Reading a nanobody interface on a bacterial nucleotidyltransferase, one swap at a time

The surface this binder covers is a mixed one. Helices supply most of it, with several aromatic rings, and beside them run a strand and a loop that carry acidic residues, plus an arginine with its own positive charge. The target is a nucleotidyltransferase from Bacteroidota, possibly one domain of a longer protein, and the binder is a nanobody. Every structure and every outcome here comes from computation, not from an experiment. To score above another design is to be predicted the better binder; whether any of these designs really binds is unknown.

Target sequence: MQEILENKKEVLKVICKTLKVQRLYAFGSVVTEKFGEDSDIDFLFSFADNLTVEEYTNNYFSLQYRLREVFNREIDLITERTLSNPYFIDSINETKELIYEA

Starting nanobody: QVQLQESGGGLVQPGGSLRLSCAASGSISSRDFRGWYRQVPGKERELVATIMTDGEELFADSARGRFTISRGNAKNTVYLQMNNLKPEDTAVYYCWSYNVGINYTRTWGQGTQVTVSS

Predicted starting complex, target first:
């Protein structure tokens, strides 16, 4: 299932640069053999530190939209800055794969 | 399709408070961005406050510390509590929604006038 991510890696780099993404990770089923045709794709991300609130808001929903278009499936975006559950954080950290870093 | 209706605008003295309401009806996504923009005539709309899909509340610098944003019990209504109002807060306030789903479309309300004058 890494192949679906690898095939789109160059378009993902363009999207991330355009929207000022600092880091983008994939995690969950997409990085495992459990990933199937109907699976959602889970991403963990952060934006650069210098966005205004309006830029942050607009870029967040643009990122959601663009990833949906690229993969033609439901996308779950989770930002690093609002994660707070330590068990969930540990689970993500064990499986996450880096897609983009600015 | 979601429809938005603002209420609660009006005339207030500097230092006063107002609470704006934004009721949503129609097709409502469980994953949405909700918030408030405002517009001074002749200028572009500017973001005031938003609730992100993960519940994070963000405020423009001009609003931070004076305004709060919240959802009502039924989740269809979003409120903007505006305290310590200043003449520069005078504008038409628009609520907005962006539904994360099939359409990915931003929807705007009709706007409500807030006027702060001495």
């Amino acid at each position: 299932m890494q192949e679906i991510l690898e095939n789109k890696k160059e378009v993902l780099k363009v999207i991330c640069k355009t929207l000022k993404v600092q880091r983008l990770y994939a995690f969950g089923s997409v990085v495992t053999e459990k990933f199937g045709e109907d699976s959602d794709i889970d991403f963990l991300f952060s934006f650069a530190d210098n966005l205004t609130v309006e830029e942050y808001t607009n870029n967040y929903f643009s990122l959601q939209y663009r990833l949906r278009e690229v993969f033609n499936r439901e996308i779950d975006l989770i930002t690093e800055r609002t994660l707070s559950n330590p068990y969930f954080i540990d689970s993500i950290n064990e499986t996450k794969e880096l897609i983009y870093e600015a | 399709q979601v429809q938005l209706q603002e209420s609660g605008g009006g005339l207030v003295q500097p230092g006063g408070s107002l609470r704006l309401s934004c009721a949503a009806s129609g097709s409502i996504s469980s994953r949405d961005f909700r918030g408030w923009y405002r517009q001074v005539p002749g200028k572009e709309r500017e973001l005031v406050a938003t609730i992100m899909t993960d519940g994070e509340e963000l405020f423009a610098d001009s609003a931070r510390g004076r305004f709060t944003i919240s959802r009502g019990n039924a989740k269809n209504t979003v409120y903007l509590q505006m305290n310590n109002l200043k003449p520069e807060d005078t504008a038409v306030y628009y609520c907005w929604s962006y539904n994360v789903g099939i359409n990915y479309t931003r929807t705007w309300g009709q706007g409500t006038q807030v006027t702060v004058s001495s």

Residues are numbered sequentially along each chain shown, not by an antibody scheme. In the starting model, the binder's R31 forms salt bridges with the target's E74 and D76, while its E56 pairs with the target's R81. Between these charged ends, the binder's F33, M52, W96 and Y98 lie against the target's helical residues Y56, T57, Y60 and F61. Each round below tries one or two swaps on the best design so far.

1. Q: F59 sits late in CDR2 and makes only slight contact with the target's V53. What does F59Y do, adding a hydroxyl to the ring?

A: It scores level with the best design so far, which stays as it was. Y59 has the same slight contact with V53, and the binder's M52 loses its touch on the target's T57. The position is probably too marginal for one hydroxyl to matter.

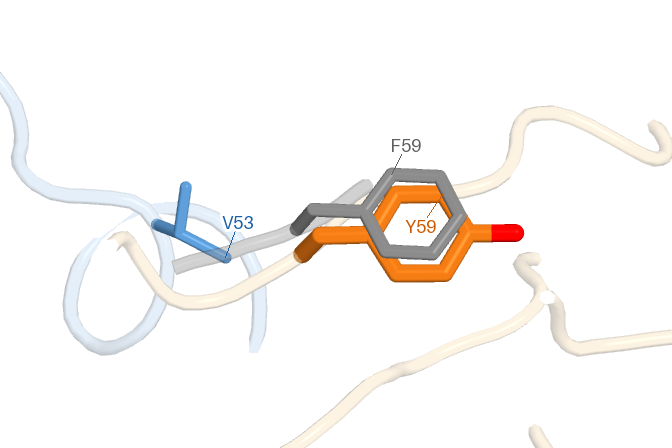
Close-up of F59Y, with the old side chain gray, the new one orange and the target's V53 blue. These views use one predicted model apiece and draw its polar contacts as dashes; the text goes by what most predictions agree on, which may be fewer bonds.

2. Q: E56, in CDR2, forms a salt bridge with the target's R81 and rests against T82. What happens with E56N + F59T, which trades the acid for a neutral amide and the nearby ring for a small polar side chain?

A: The pair scores below the best design so far and is not kept. The model no longer settles on a reliable placement, so there are no new contacts to read. N56 has no charge to offer R81, which may contribute, but the two swaps come together and neither can be blamed alone.

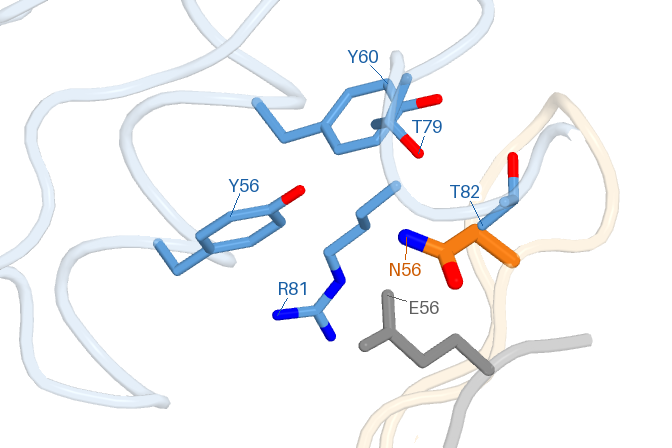
Close-up of E56N, with the target's Y56, Y60, T79, R81 and T82.

3. Q: Two CDR3 tyrosines touch target rings, Y98 on F61 and Y104 on Y65. How does Y98F + Y104R fare, removing one hydroxyl and turning the other tyrosine into a long, charged side chain?

A: Level again, so the best design so far is unchanged. F98 still covers F61, and R104 hydrogen-bonds to Y65 where the tyrosine ring lay against it. Elsewhere the binder's R31, T53 and D54 gain contacts, while L47 loses its hold on the target's E54. These changes may roughly offset one another.

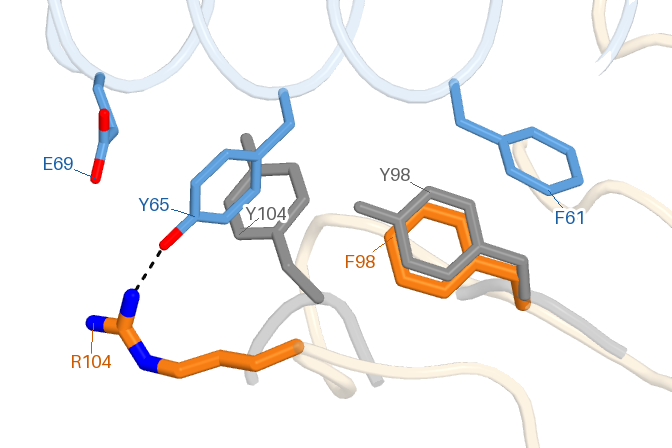
Close-up of Y98F and Y104R, the old binder laid onto the new pose, with the target's F61, Y65 and E69.

4. Q: F33, in CDR1, lies against two target rings, Y60 and F61. What does F33D do, putting a small acid in its place?

A: It scores below the best design so far and is dropped. The modelled complex loses its dependable placement. A likely reason is that a charged, non-aromatic side chain is a poor partner for two aromatic rings.

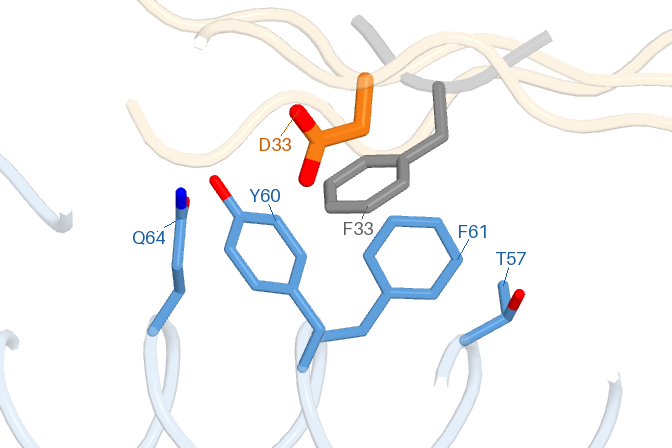
Close-up of F33D, with the target's T57, Y60, F61 and Q64.

5. Q: M52, in the middle of CDR2, touches the target's Y56, T57 and Y60, while E57 has no steady contact with the target. What comes of M52F + E57T?

A: The pair scores above the best design so far and is carried forward. F52 meets the same three target residues as M52 did, now with an aromatic ring, which may suit the two tyrosines. The binder's D54 also gains contacts with the target's I78 and T79, though Y37 and R106 each lose one. With both swaps made together, their shares cannot be separated.

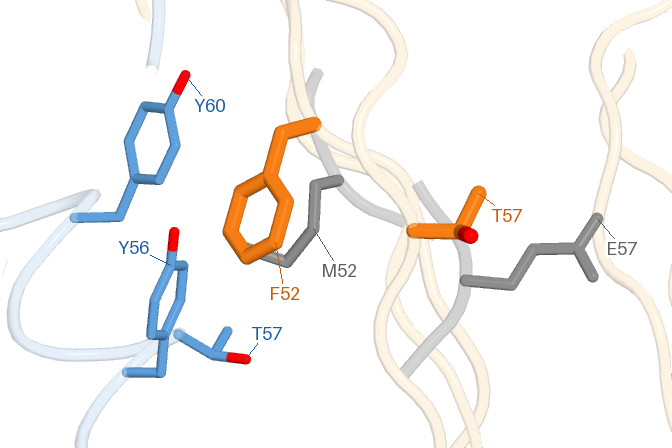
Close-up of M52F and E57T, with the target's Y56, T57 and Y60.

6. Q: In the new best design, E56 pairs with the target's R81, hydrogen-bonds to Y56 and also touches T79 and T82. Y98 covers F61 and hydrogen-bonds to N58. What does E56V + Y98I do, making both side chains aliphatic?

A: It falls far below the best design so far and goes no further. V56 keeps only T79 and T82, so the salt bridge and the hydrogen bond to the target's Y56 are gone. I98 still reaches F61 but loses N58. The lost charge and polar contacts probably hurt, though the pair does not show which swap costs more.

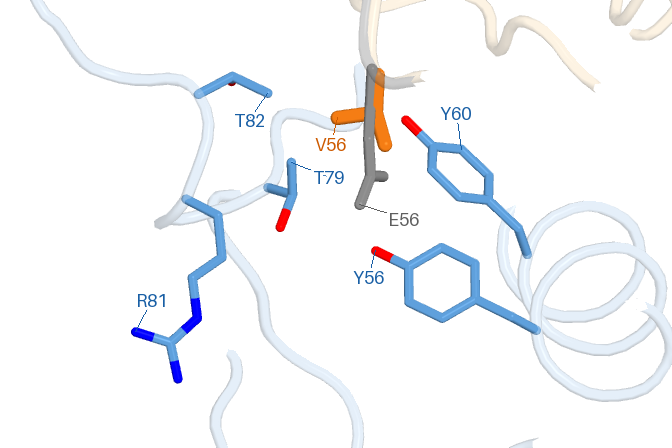
Close-up of E56V, with the target's Y56, Y60, T79, R81 and T82.

7. Q: R31, in CDR1, forms a salt bridge with the target's D76 and hydrogen-bonds to the backbone of I75. What if R31L replaces it with an uncharged, greasy side chain?

A: The design scores far below the best so far, which stands. Its placement on the target becomes unreliable. This swap is made alone, so the loss belongs to it, and the simplest inference is that leucine cannot answer the acid at D76.

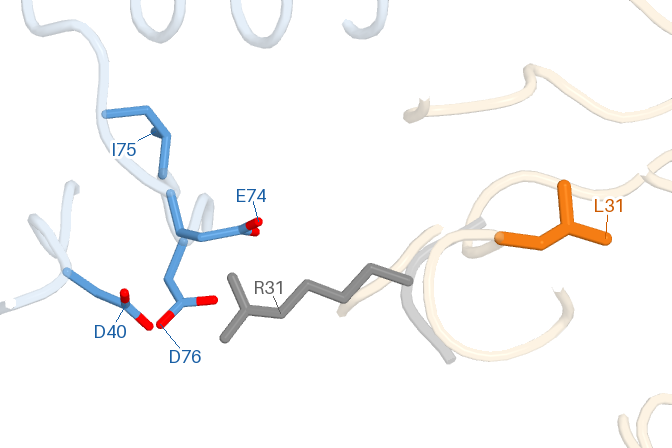
Close-up of R31L, the variant laid onto the earlier design's pose, with the target's D40, E74, I75 and D76.

8. Q: T50 opens CDR2 and hydrogen-bonds to the target's T57. T53, further along, only grazes Y60, Q64 and L77. How does T50R + T53S do?

A: Far below the best design so far, so neither swap is kept. The model finds no trustworthy placement. Arginine is much larger than threonine and may not fit at position 50, but T53S changes at the same time, so this remains a suspicion.

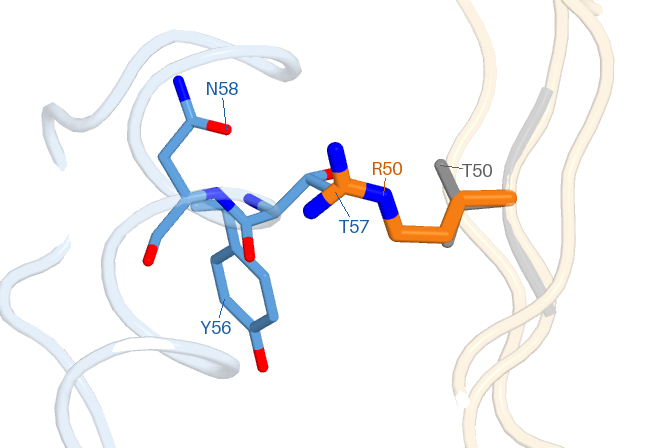
Close-up of T50R, the variant laid onto the earlier design's pose, with the target's Y56, T57 and N58.

9. Q: F52 lies against the target's Y56, T57 and Y60, and Y98 against F61 with a hydrogen bond to N58. What does F52M + Y98F do, returning position 52 to its starting residue and removing the hydroxyl at 98?

A: This one also scores far below the best design so far and is set aside, again without a reliable placement. F98 cannot keep the side-chain hydrogen bond to N58, and M52 gives up the aromatic ring. Either loss could matter. Y98F did no visible harm beside Y104R in the earlier background, so the size of this drop is not fully explained.

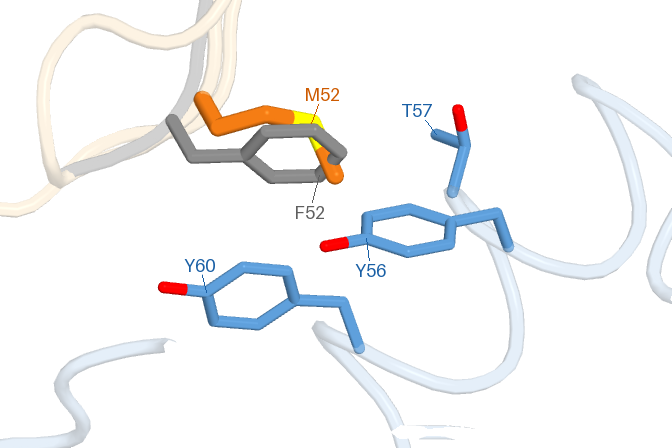
Close-up of F52M, with the target's Y56, T57 and Y60.

10. Q: E56 still pairs with the target's R81 and hydrogen-bonds to Y56. What does E56D do, keeping the acid but shortening the side chain?

A: It scores above the best design so far and becomes the new best. D56 keeps the salt bridge, the hydrogen bond to the target's Y56 and the contact with T82, giving up only T79. The shorter acid may simply fit this spot better, since the contact list itself does not grow.

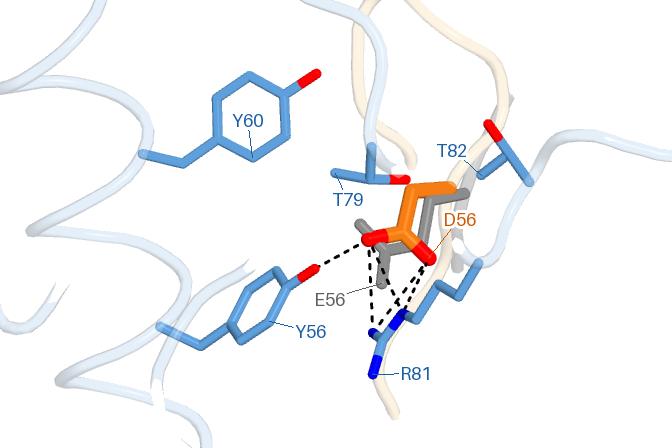
Close-up of E56D, with the target's Y56, Y60, T79, R81 and T82.

11. Q: L58, near the end of CDR2, lies against the target's V53 and Y56. What happens with L58A, which cuts away most of that side chain?

A: The design scores far above the previous best and is carried forward. A58 keeps Y56 and loses V53, while the binder's L47 and T50 gain contact with the target's T57, and D56 regains T79. Less bulk at 58 may let these neighbors sit closer, though the contacts alone hardly account for so large a gain.

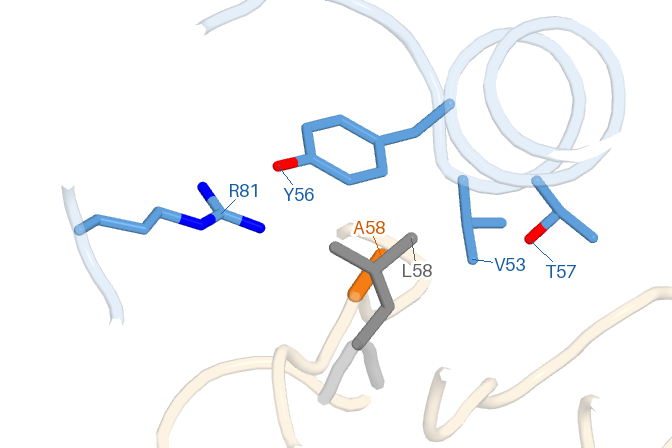
Close-up of L58A, with the target's V53, Y56, T57 and R81.

12. Q: T53, in CDR2, now makes only slight contact with the target's Y60. Does T53P, a more rigid and less polar residue, change the picture?

A: It scores level, and the best design so far stays. P53 rests more fully against Y60, and the binder's R31 adds a contact with the target's E74. The extra contacts bring no predicted benefit, and nothing in them says why.

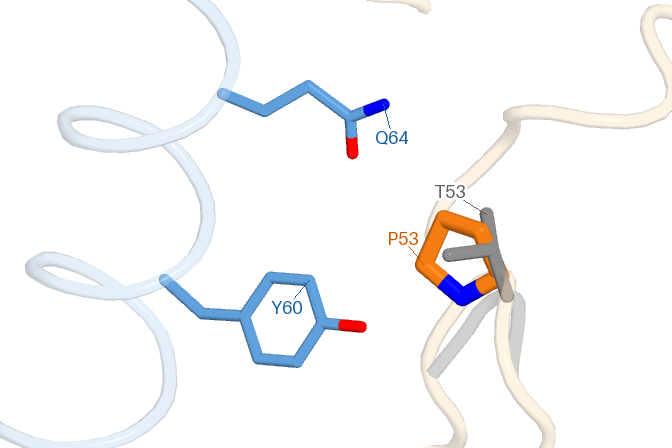
Close-up of T53P, with the target's Y60 and Q64.

13. Q: F33 still lies against the target's Y60 and F61. What does F33Y do, keeping the ring and adding a hydroxyl?

A: Level once more, with no change to the best design so far. Y33 holds both aromatic contacts and adds hydrogen bonds to Q64 and to the backbone of Y60. Keeping the ring probably preserves what matters here; why the new hydrogen bonds add nothing is unclear.

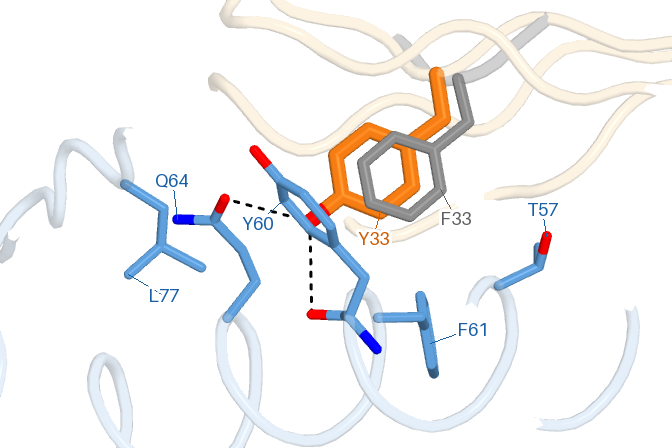
Close-up of F33Y, with the target's T57, Y60, F61, Q64 and L77.

14. Q: R31 now bridges both target acids, E74 and D76, while D56 pairs with R81. What does R31Y + D56L do, removing a charge at each end?

A: The result is far below the best design so far, which is kept. No dependable placement remains. Both salt-bridge partners lose their match, a plausible cause. R31L was costly by itself, but the share of D56L cannot be told from this pair.

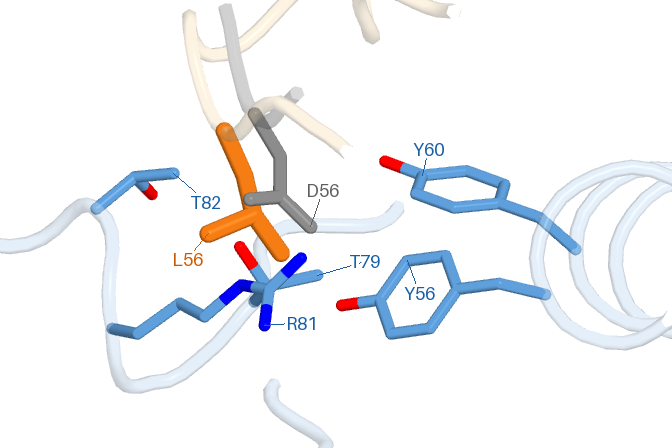
Close-up of D56L, the variant laid onto the earlier design's pose, with the target's Y56, Y60, T79, R81 and T82.

15. Q: F52 touches the target's Y56, T57 and Y60, and D56 pairs with R81. What does F52L + D56N do, swapping a ring for an aliphatic chain and an acid for its neutral amide?

A: It lands far below the best design so far and is not kept. L52 loses T57. N56 still hydrogen-bonds to the target's Y56 and R81, but without a salt bridge. The binder's D54 shifts too, gaining T82 while losing Y60 and I78. Missing charge and aromaticity may both count, and the pair does not separate them.

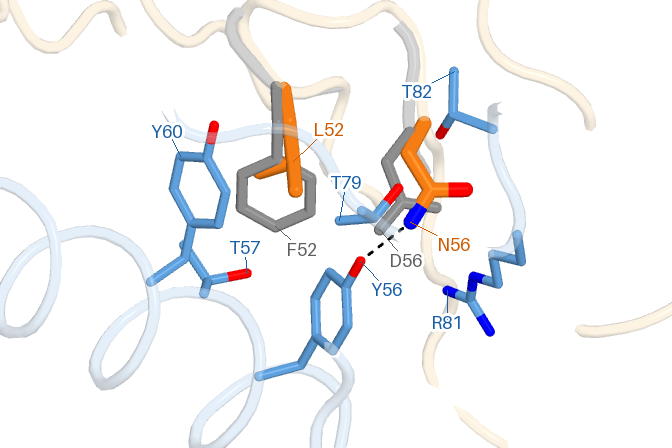
Close-up of F52L and D56N, with the target's Y56, T57, Y60, T79, R81 and T82.

16. Q: F52 holds the same three target residues, Y56, T57 and Y60. What does F52D do, with an acid in place of the ring?

A: It scores far below the best design so far, and the model loses its reliable placement. Here the swap stands alone, so the loss is its own. A small charged side chain is probably a poor substitute for a ring between two tyrosines.

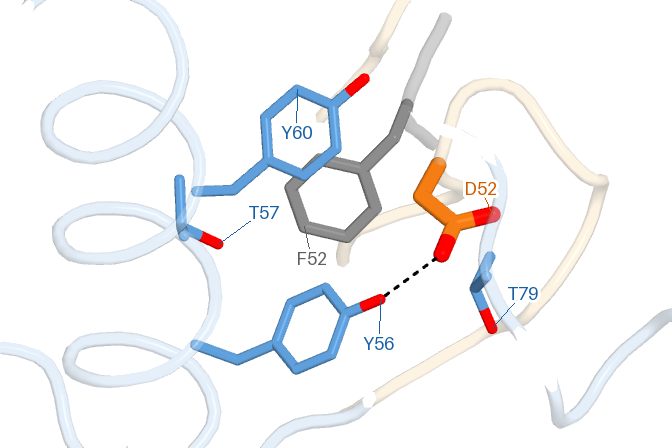
Close-up of F52D, with the target's Y56, T57, Y60 and T79.

The best design overall is therefore the one from round 11, which carries M52F, E57T, E56D and L58A. It scores far above the starting design, and its modelled interface is a confident one.

Final sequence: QVQLQESGGGLVQPGGSLRLSCAASGSISSRDFRGWYRQVPGKERELVATIFTDGDTAFADSARGRFTISRGNAKNTVYLQMNNLKPEDTAVYYCWSYNVGINYTRTWGQGTQVTVSS

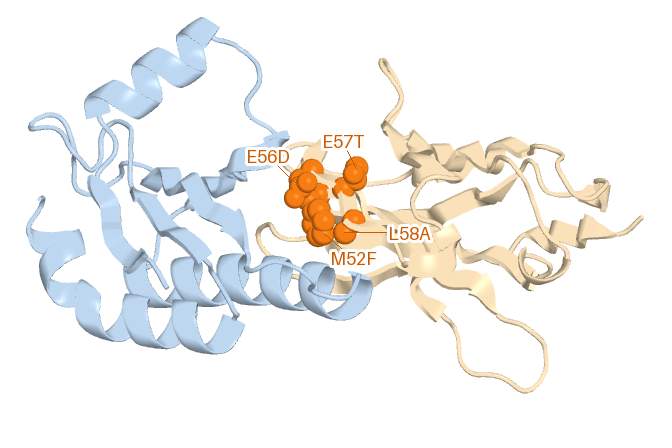
The whole final complex, target pale blue and binder pale orange, with the side chains that differ from the start as orange spheres.

What does this target want from a binder? The predictions favor charge at both ends and aromatic rings between. At position 31 they favor arginine, facing the target's E74 and D76; leucine alone is costly, and tyrosine fails in a pair. At position 56 they favor an acid facing R81, with aspartate above glutamate. Every neutral replacement there scores lower, but always alongside another swap.

Position 33 wants an aromatic ring against Y60 and F61: phenylalanine and tyrosine score level, and aspartate scores lower. Position 52 also favors phenylalanine. Aspartate there is clearly harmful, while the evidence against methionine and leucine, and for the original gain, comes from paired swaps. Position 58 favors small alanine over leucine.

Other positions give softer lessons. Positions 53 and 59 tolerate the single swaps T53P and F59Y without gain. Position 98 touches F61 in the final model, but its swaps were all paired, and so was the arginine at position 50, which is best treated with caution. The main things to avoid are an acid where the target offers rings and the loss of a charge where it offers the opposite one. More contacts do not guarantee a better prediction, as T53P and F33Y both show.